# Mutating a helical minibinder against a DUF1801 protein

The binder covered a patch of β-strands and adjoining loops on a DUF1801 domain-containing protein from Piscirickettsiaceae. The strands presented a phenylalanine, a glutamate and two histidines, while the loops supplied two tyrosines and a stretch rich in glycine and arginine.

Target sequence: MKTTFVTDLLQNWQTTKPNLYSIADRLYQCIKQQAPELIEKVKYGGILFYRTEAESSVICGVFVYQQHVSLEFSQGAQFEDVYQQLEGSGRFRRHLKFRNRNELDTKNLNYYLALAIHS

Starting binder, 92 residues: SEEEREEDIAEIRRVAEEILEMVDRSPVDLSEVRGAVELVLDLVEEPGALFEDALDELNHRLADAPMDAEMRRAVERLRRALERAVERQRRQ

Computed backbone of the complex, before any changes:
């Protein structure tokens, strides 16, 4: 199934993977609360957040997989990763994996999200 | 060389498009595979792209993806095409 709207994608995750949806929805709400001006689009099977209409302005994204939720940072390699929790080895992209809701706290979500939003 | 780069992109695209056709035919929800393959295509087609970045994303996004044997073989072909492109790019 290919979905093009954020609300439809969120509903699909809620139906098919409700425990992981609980995590993804919290990530989505945190991003919206901290940066309500970001443009959101469905792409690559997840929700991407952009500063402008330009594709190059993407800053992060929320993806639901079989066993975890990923918060992807398009420029995460530039972050000062003081907690050393970012994963990924590419030139620019990094991510955090969340397997349960407790990891929203233990993986320092607000620290990394603030870096993505204000960088 | 630029000719080798374009040949690598063409091969990657051919295999990726085959996978996307398999995804479209499948009764099983393979949205994880579709998303990863679409991202790989966008990454390899960027000017100045490092194919290693696309390979990293493919591996990361599909680490736990459920696939039957046919799909797994197709994804492995894509991985090998990317690996060959990475090796050639490192030599330049």
């Amino acid at each position: 199934m290919k979905t093009t709207f954020v609300t439809d994608l969120l509903q699909n995750w809620q139906t098919t993977k409700p425990n992981l949806y609980s995590i993804a929805d919290r990530l989505y709400q945190c991003i919206k609360q901290q940066a309500p001006e970001l443009i959101e689009k469905v792409k690559y099977g997840g929700i991407l957040f952009y500063r402008t209409e330009a594709e190059s302005s993407v800053i992060c994204g929320v993806f639901v997989y079989q066993q975890h939720v990923s918060l992807e940072f398009s420029q995460g390699a530039q972050f000062e990763d003081v907690y050393q929790q970012l994963e990924g080895s590419g030139r620019f992209r990094r991510h955090l994996k969340f397997r349960n809701r407790n990891e929203l706290d233990t993986k320092n979500l607000n620290y990394y999200l603030a870096l993505a939003i204000h960088s | 060389s630029e000719e080798e780069r374009e040949e690598d992109i063409a091969e990657i695209r051919r295999v990726a498009e085959e996978i996307l056709e398999m995804v479209d035919r499948s009764p099983v929800d393979l949205s994880e595979v579709r998303g990863a393959v679409e991202l790989v295509l966008d990454l390899v087609e960027e000017p100045g792209a490092l194919f290693e970045d696309a390979l990293d994303e493919l591996n990361h996004r599909l680490a736990d993806a459920p696939m039957d044997a046919e799909m797994r073989r197709a994804v492995e072909r894509l991985r090998r095409a990317l690996e060959r492109a990475v090796e050639r790019q490192r030599r330049q």

Binder helix 2 lay against target Tyr44, and helix 3 ran from the target's Ser89–Arg93 loop across the strands. All structures and outcomes here were computed by a predictive model, and none was measured in a laboratory. Each variant was made from, and compared with, the best design so far, called the template.

## Glu57Asp

Binder Glu57, on helix 3, rested against target Arg93, close to the like charge of target Glu72. With aspartate there, the variant was predicted to bind more tightly and became the template. Asp57 remained near Glu72 but formed a salt bridge with Arg93, which binder Leu43 now touched too. The shorter side chain probably positioned its charge better.

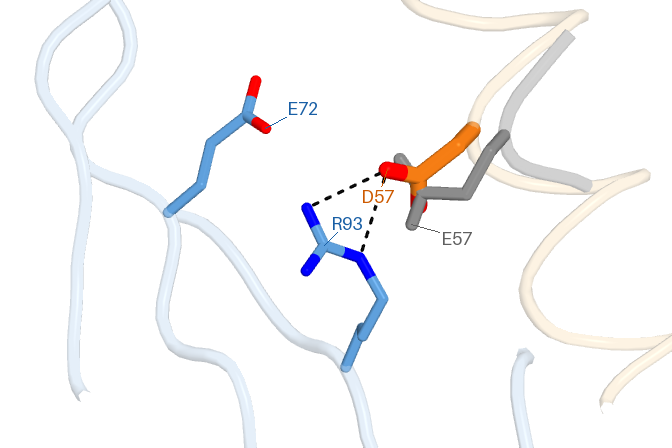
Glu57Asp beside target Glu72 and Arg93, with the old side chain gray, the new one orange and target residues blue. Throughout, dashed lines are the polar contacts of just the one model drawn; some don't hold up in repeat predictions, and the text doesn't count them.

## Asp53Glu/Ala65Lys

Asp53, on binder helix 3, hydrogen-bonded to the backbone of target Arg91, Phe92 and Arg93, while Ala65, in a binder loop, grazed target Gln66. This variant was predicted to bind far more weakly. Glu53 exchanged those backbone bonds for a salt bridge with Arg93, and Lys65 leaned on Gln66. Losing the grip on the backbone seemed a likely cause, though either mutation could have contributed.

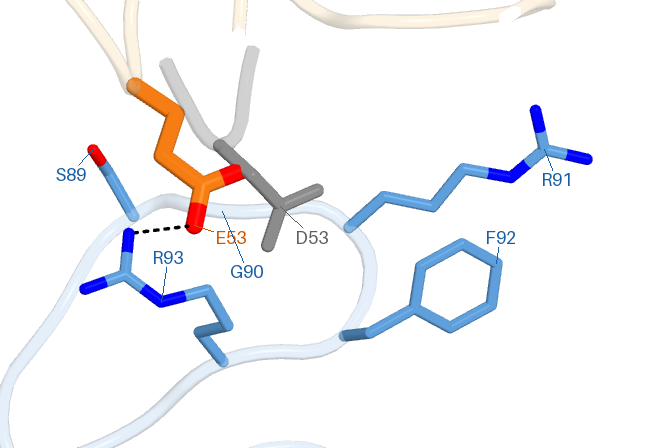
Asp53Glu beside the target loop from Ser89 to Arg93.

## Asp56Gln

On helix 3, binder Asp56 touched target Gly88 and hydrogen-bonded to both the backbone and side chain of Ser89. Glutamine made predicted binding much weaker. It reached the backbone of target Ser89 and Gly90 but lost the serine hydroxyl, suggesting that a compact carboxylate fitted this loop better than a longer, neutral amide.

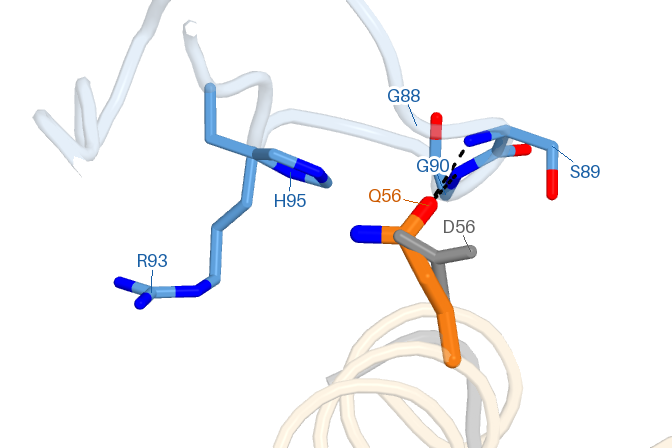
Asp56Gln with target Gly88, Ser89 and Gly90.

## His60Leu

Binder His60, further along helix 3, hydrogen-bonded to target Glu72 and lay against His95. The leucine variant was predicted to bind far more weakly. It kept the His95 contact, but the binder shifted and lost contacts with target Phe92 and Gln66. A side chain unable to hydrogen-bond was probably a poor match for these polar strand residues.

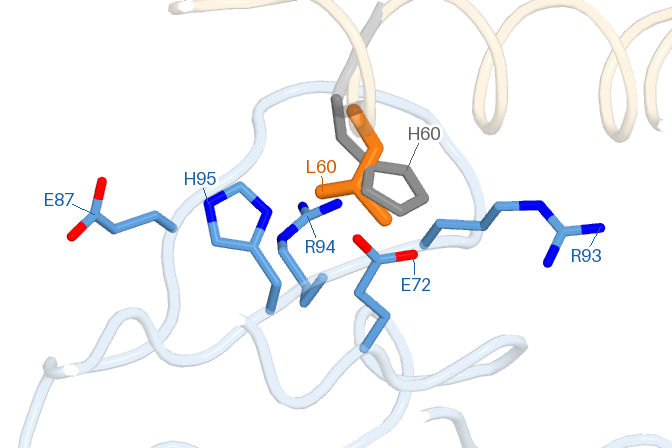
His60Leu near target Glu72 and His95, with the old binder overlaid on the new pose.

## Glu38Val/Asp42Asn

Both helix 2 residues touched target Tyr44, and Asp42 also hydrogen-bonded to it. Mutated together, they gave a variant predicted to bind much more weakly. Val38 and Asn42 preserved all those interactions, so the contacts did not explain the loss. The removal of two negative charges, or the lower helix propensity of valine, may have mattered.

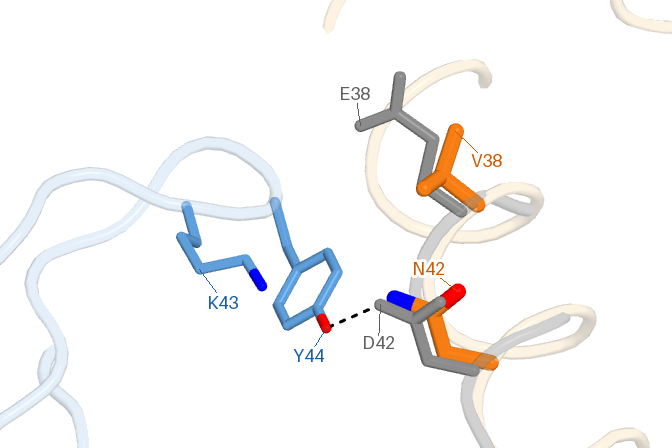
Glu38Val/Asp42Asn beside target Lys43 and Tyr44.

## Asp68Ser

Binder Asp68 sat in a loop and had no lasting contact with the target. Serine left predicted binding about the same, and the template was retained. Ser68 found no partner either, consistent with a position outside the interface.

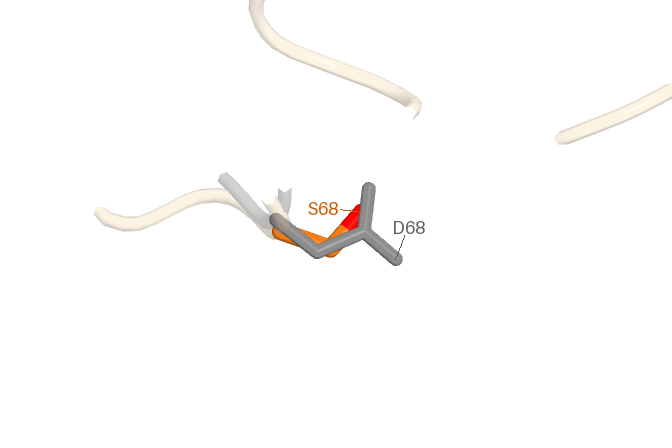
Asp68Ser, with no target residue near enough to draw.

## Leu39Phe/Asp57His

Binder Leu39, on helix 2, touched only target Tyr44, while Asp57 paired with target Arg93 near the acidic Glu72. The double mutant was predicted to bind more tightly and became the new template.

Phe39 reached target Tyr44, Phe63 and Arg93, whereas His57 only brushed Tyr65, Glu72 and Arg93. Hydrogen bonds also moved: binder His60 switched from target Glu72 to His68, and binder Arg61 from target Tyr65 to the Tyr44 backbone. Broader aromatic packing and relief of charge repulsion were both plausible reasons, but their shares could not be separated.

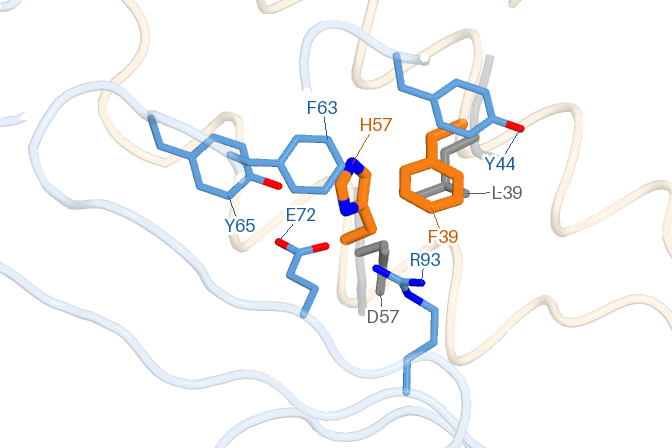
Leu39Phe/Asp57His among target Tyr44, Phe63, Tyr65, Glu72 and Arg93.

## Asp42Met

In the new template, binder Asp42 still lay against target Tyr44 and hydrogen-bonded to it. With methionine, the binder was predicted to bind far more weakly. Met42 touched the tyrosine without the hydrogen bond, and binder Phe39 lost target Phe63. Nonpolar contact apparently could not replace what aspartate supplied.

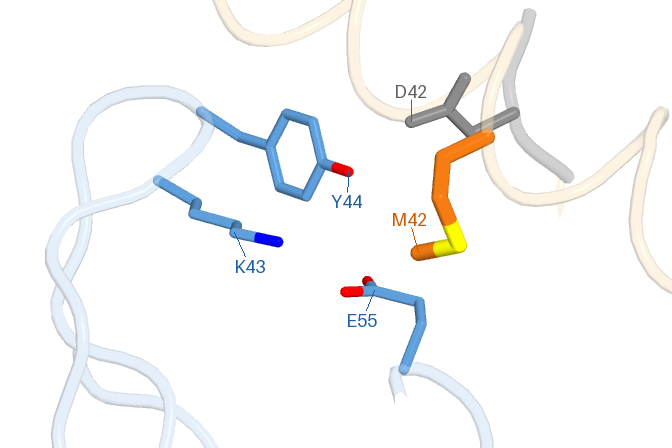
Asp42Met with target Lys43, Tyr44 and Glu55.

## Glu38Tyr

Binder Glu38 flanked target Tyr44 from helix 2. A tyrosine here made little difference to predicted binding and was not kept. Tyr38 met the same target residue, and a second ring seemed to offer no advantage over the glutamate.

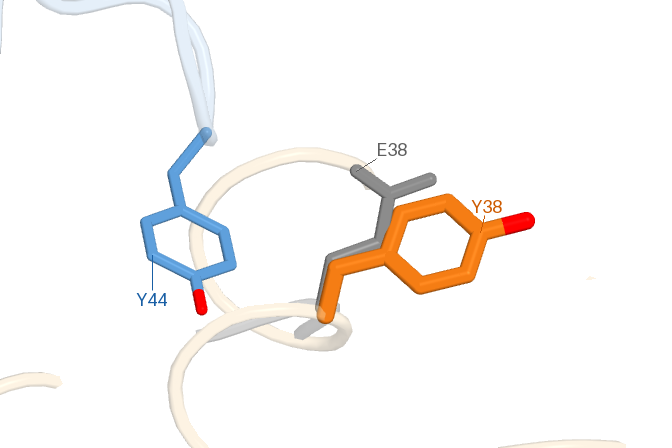
Glu38Tyr next to target Tyr44.

## Asp56Thr/Arg61Ala

On helix 3, binder Asp56 held target Gly88 and Ser89, while Arg61 lay across target Phe63 and Tyr65 and bonded to the Tyr44 backbone. Replacing both weakened predicted binding greatly. The binder adopted a different pose, with Thr56 lacking a stable partner and Ala61 touching Tyr44. Stripping polar anchors from two parts of the helix probably left it poorly located.

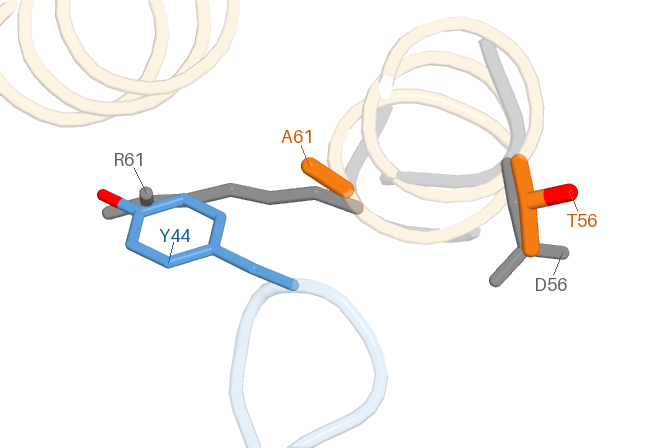
Asp56Thr/Arg61Ala with target Tyr44, the old binder overlaid on the new pose.

## Arg61Gln

Here binder Arg61 alone was changed, the residue linking the target's Tyr44 backbone with Phe63 and Tyr65. The variant was predicted to bind far more weakly. Gln61 kept only Tyr65, and new contacts from binder Glu32 to target Lys17 and Gln66 did not compensate. Arginine's reach and flat, hydrogen-donating tip were probably both useful.

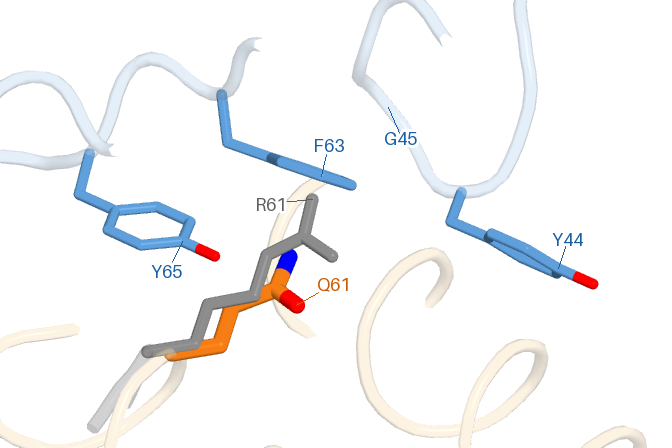
Arg61Gln with target Tyr44, Gly45, Phe63 and Tyr65.

## Phe39Leu/Leu43Phe

This pair moved the phenylalanine one turn along helix 2. Binder Phe39 had touched target Tyr44, Phe63 and Arg93, and Leu43 only Arg93. Predicted binding was much weaker after the swap. Leu39 retained just Tyr44, and Phe43 gained no new partner. The ring apparently could not do the same job from position 43, where its bulk may also have been unwelcome.

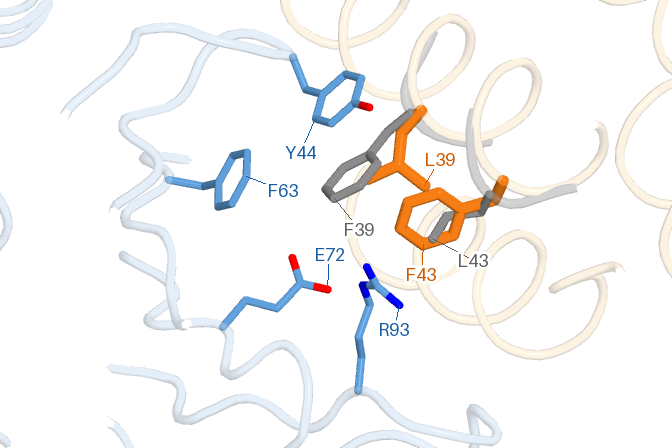
Phe39Leu/Leu43Phe with target Tyr44, Phe63 and Arg93.

## Pro66Thr

Binder Pro66, in the loop after helix 3, made only glancing contact with target Gln66. The threonine variant was predicted to bind about as tightly as the template, which stayed in place. Thr66 had no regular partner, suggesting that the proline's contact had been worth little.

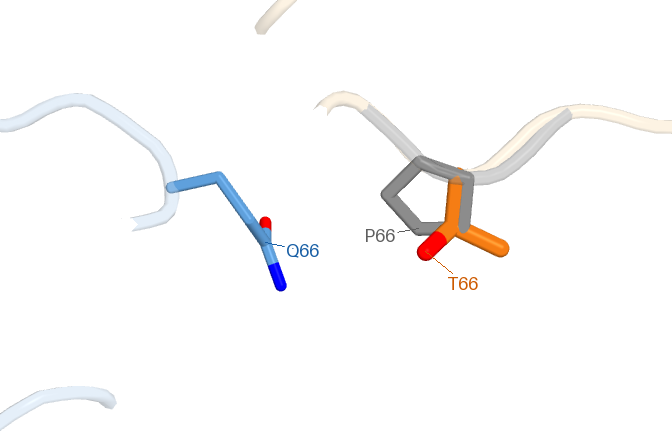
Pro66Thr near target Gln66.

## Arg61Glu

This mutation reversed the charge of binder Arg61, which spanned target Phe63, Tyr65 and the Tyr44 backbone. The result was predicted to bind far more weakly. Glu61 touched and hydrogen-bonded to Tyr65 but lost the other partners, and binder His60 released target His68. Since neutral glutamine had also fared badly, the loss of arginine probably mattered more than the added negative charge.

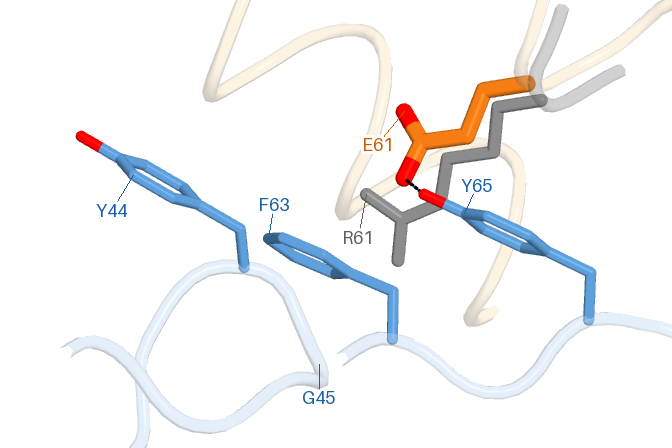
Arg61Glu with target Tyr44, Gly45, Phe63 and Tyr65.

## Ala65Val

In this template, binder loop residue Ala65 had no consistent contact with the target. Valine produced a large drop in predicted binding strength. It made no steady contact either, but binder Phe39 lost target Phe63, and binder Asp53 lost its bond to the target Arg93 backbone. The branched side chain may have disturbed how the helices sat, although nothing local explained the effect.

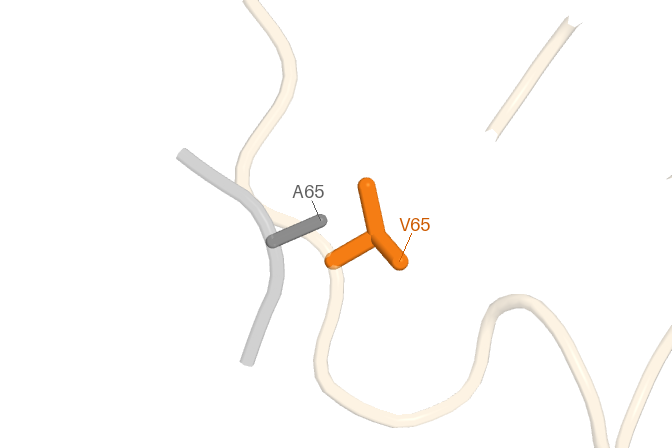
Ala65Val, with no target residue close enough to show.

## Asp42Glu

Glutamate added one methylene to binder Asp42, the hydrogen-bonding partner of target Tyr44. The variant was predicted to bind more weakly. Glu42 kept both the bond and the packing, so the contacts gave no clear reason. The loss was milder than with methionine, hinting that the carboxylate helped and that aspartate placed it best.

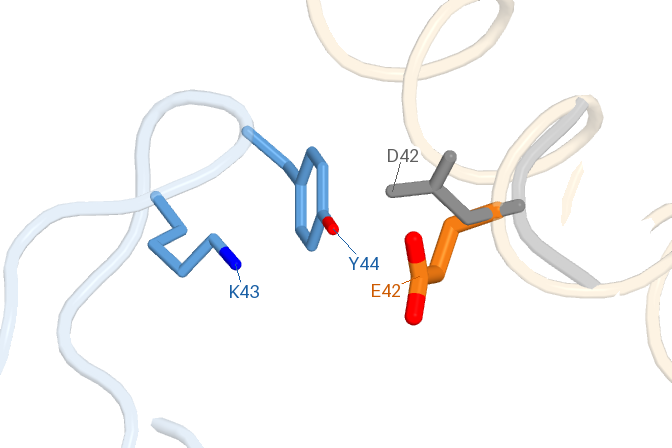
Asp42Glu beside target Lys43 and Tyr44.

## His60Tyr

Binder His60 sat among target Tyr65, His95 and Lys97 and hydrogen-bonded to His68. With tyrosine in its place, the design was predicted to bind much more weakly. The binder docked differently, with Tyr60 touching target Tyr44 and Arg93 and bonding to Glu72. As with leucine, the replacement probably could not reproduce the fit of histidine's small polar ring.

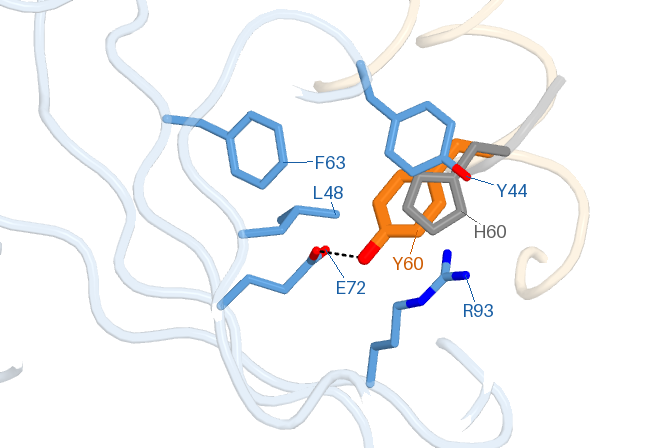
His60Tyr with target Tyr44, Glu72 and Arg93, the old binder overlaid on the new pose.

## Glu38Arg

Binder Glu38, alongside target Tyr44, was given the opposite charge. Predicted binding was essentially unchanged, and the mutation was not carried forward. Arg38 touched Tyr44 as glutamate and tyrosine had, so this contact seemed indifferent to charge.

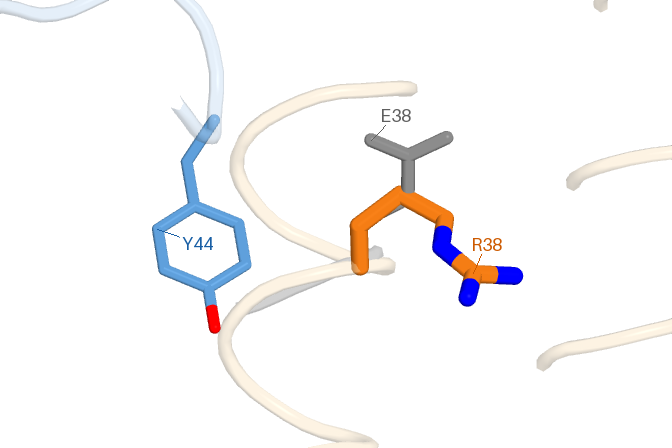
Glu38Arg next to target Tyr44.

## Phe39Leu/His57Met

Binder Phe39 bridged target Tyr44, Phe63 and Arg93, while His57 skimmed target Tyr65, Glu72 and Arg93. This variant was predicted to bind more weakly. Leu39 reached only Tyr44, and Met57 had no stable partner. Both variants that restored Leu39 had lost ground, which fitted a role for the ring, but each carried a second mutation.

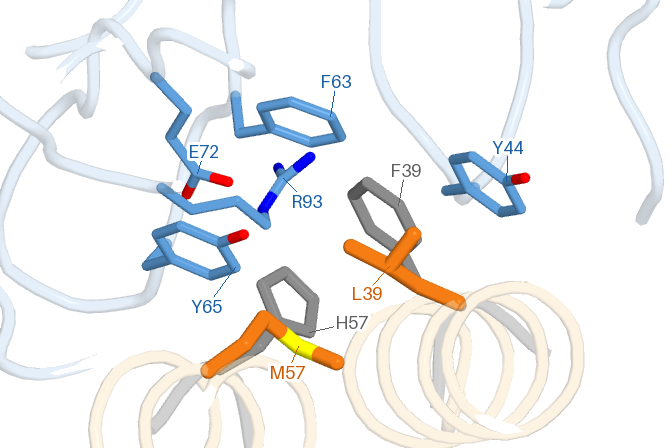
Phe39Leu/His57Met among target Tyr44, Phe63, Tyr65, Glu72 and Arg93.

## The final design: Leu39Phe/Glu57His

The best design carried Leu39Phe and Glu57His, the latter reached by way of aspartate. It was predicted to bind far more tightly than the starting binder, and its interface was modelled with confidence.

Final sequence: SEEEREEDIAEIRRVAEEILEMVDRSPVDLSEVRGAVEFVLDLVEEPGALFEDALDHLNHRLADAPMDAEMRRAVERLRRALERAVERQRRQ

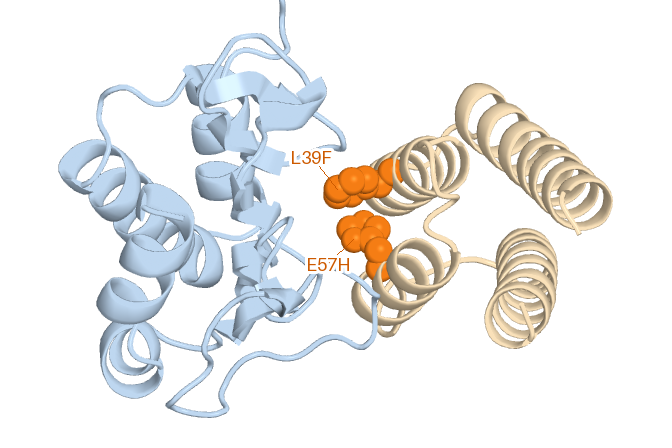
The final complex, with the target pale blue, the binder pale orange and the Leu39Phe/Glu57His side chains as orange spheres.

## What this target wanted from a binder

On binder helix 3, the predictions favored closely fitted polar side chains. Short aspartates at 53 and 56 held the target's Gly88–Arg93 loop, largely through its backbone, though position 53 was never changed alone. Histidine at 60 suited the site formed by target Tyr65, His68, His95 and Lys97, and arginine at 61 stretched over target Phe63 and Tyr65 to the Tyr44 backbone.

On helix 2, they favored aspartate at 42 against target Tyr44, and phenylalanine at 39 spanning Tyr44, Phe63 and Arg93, in combination with histidine at 57 on the neighboring helix. Binder Leu43 and Leu50 added packing against target Arg93 and Phe92, respectively. Binder positions 38, 66 and 68 tolerated the single mutations tried but gained nothing from them.

The predictions argued against lengthening the anchoring aspartates, replacing His60 or Arg61, or moving the phenylalanine from 39 to 43. They also disfavored enlarging Ala65, even though it lay largely clear of the target.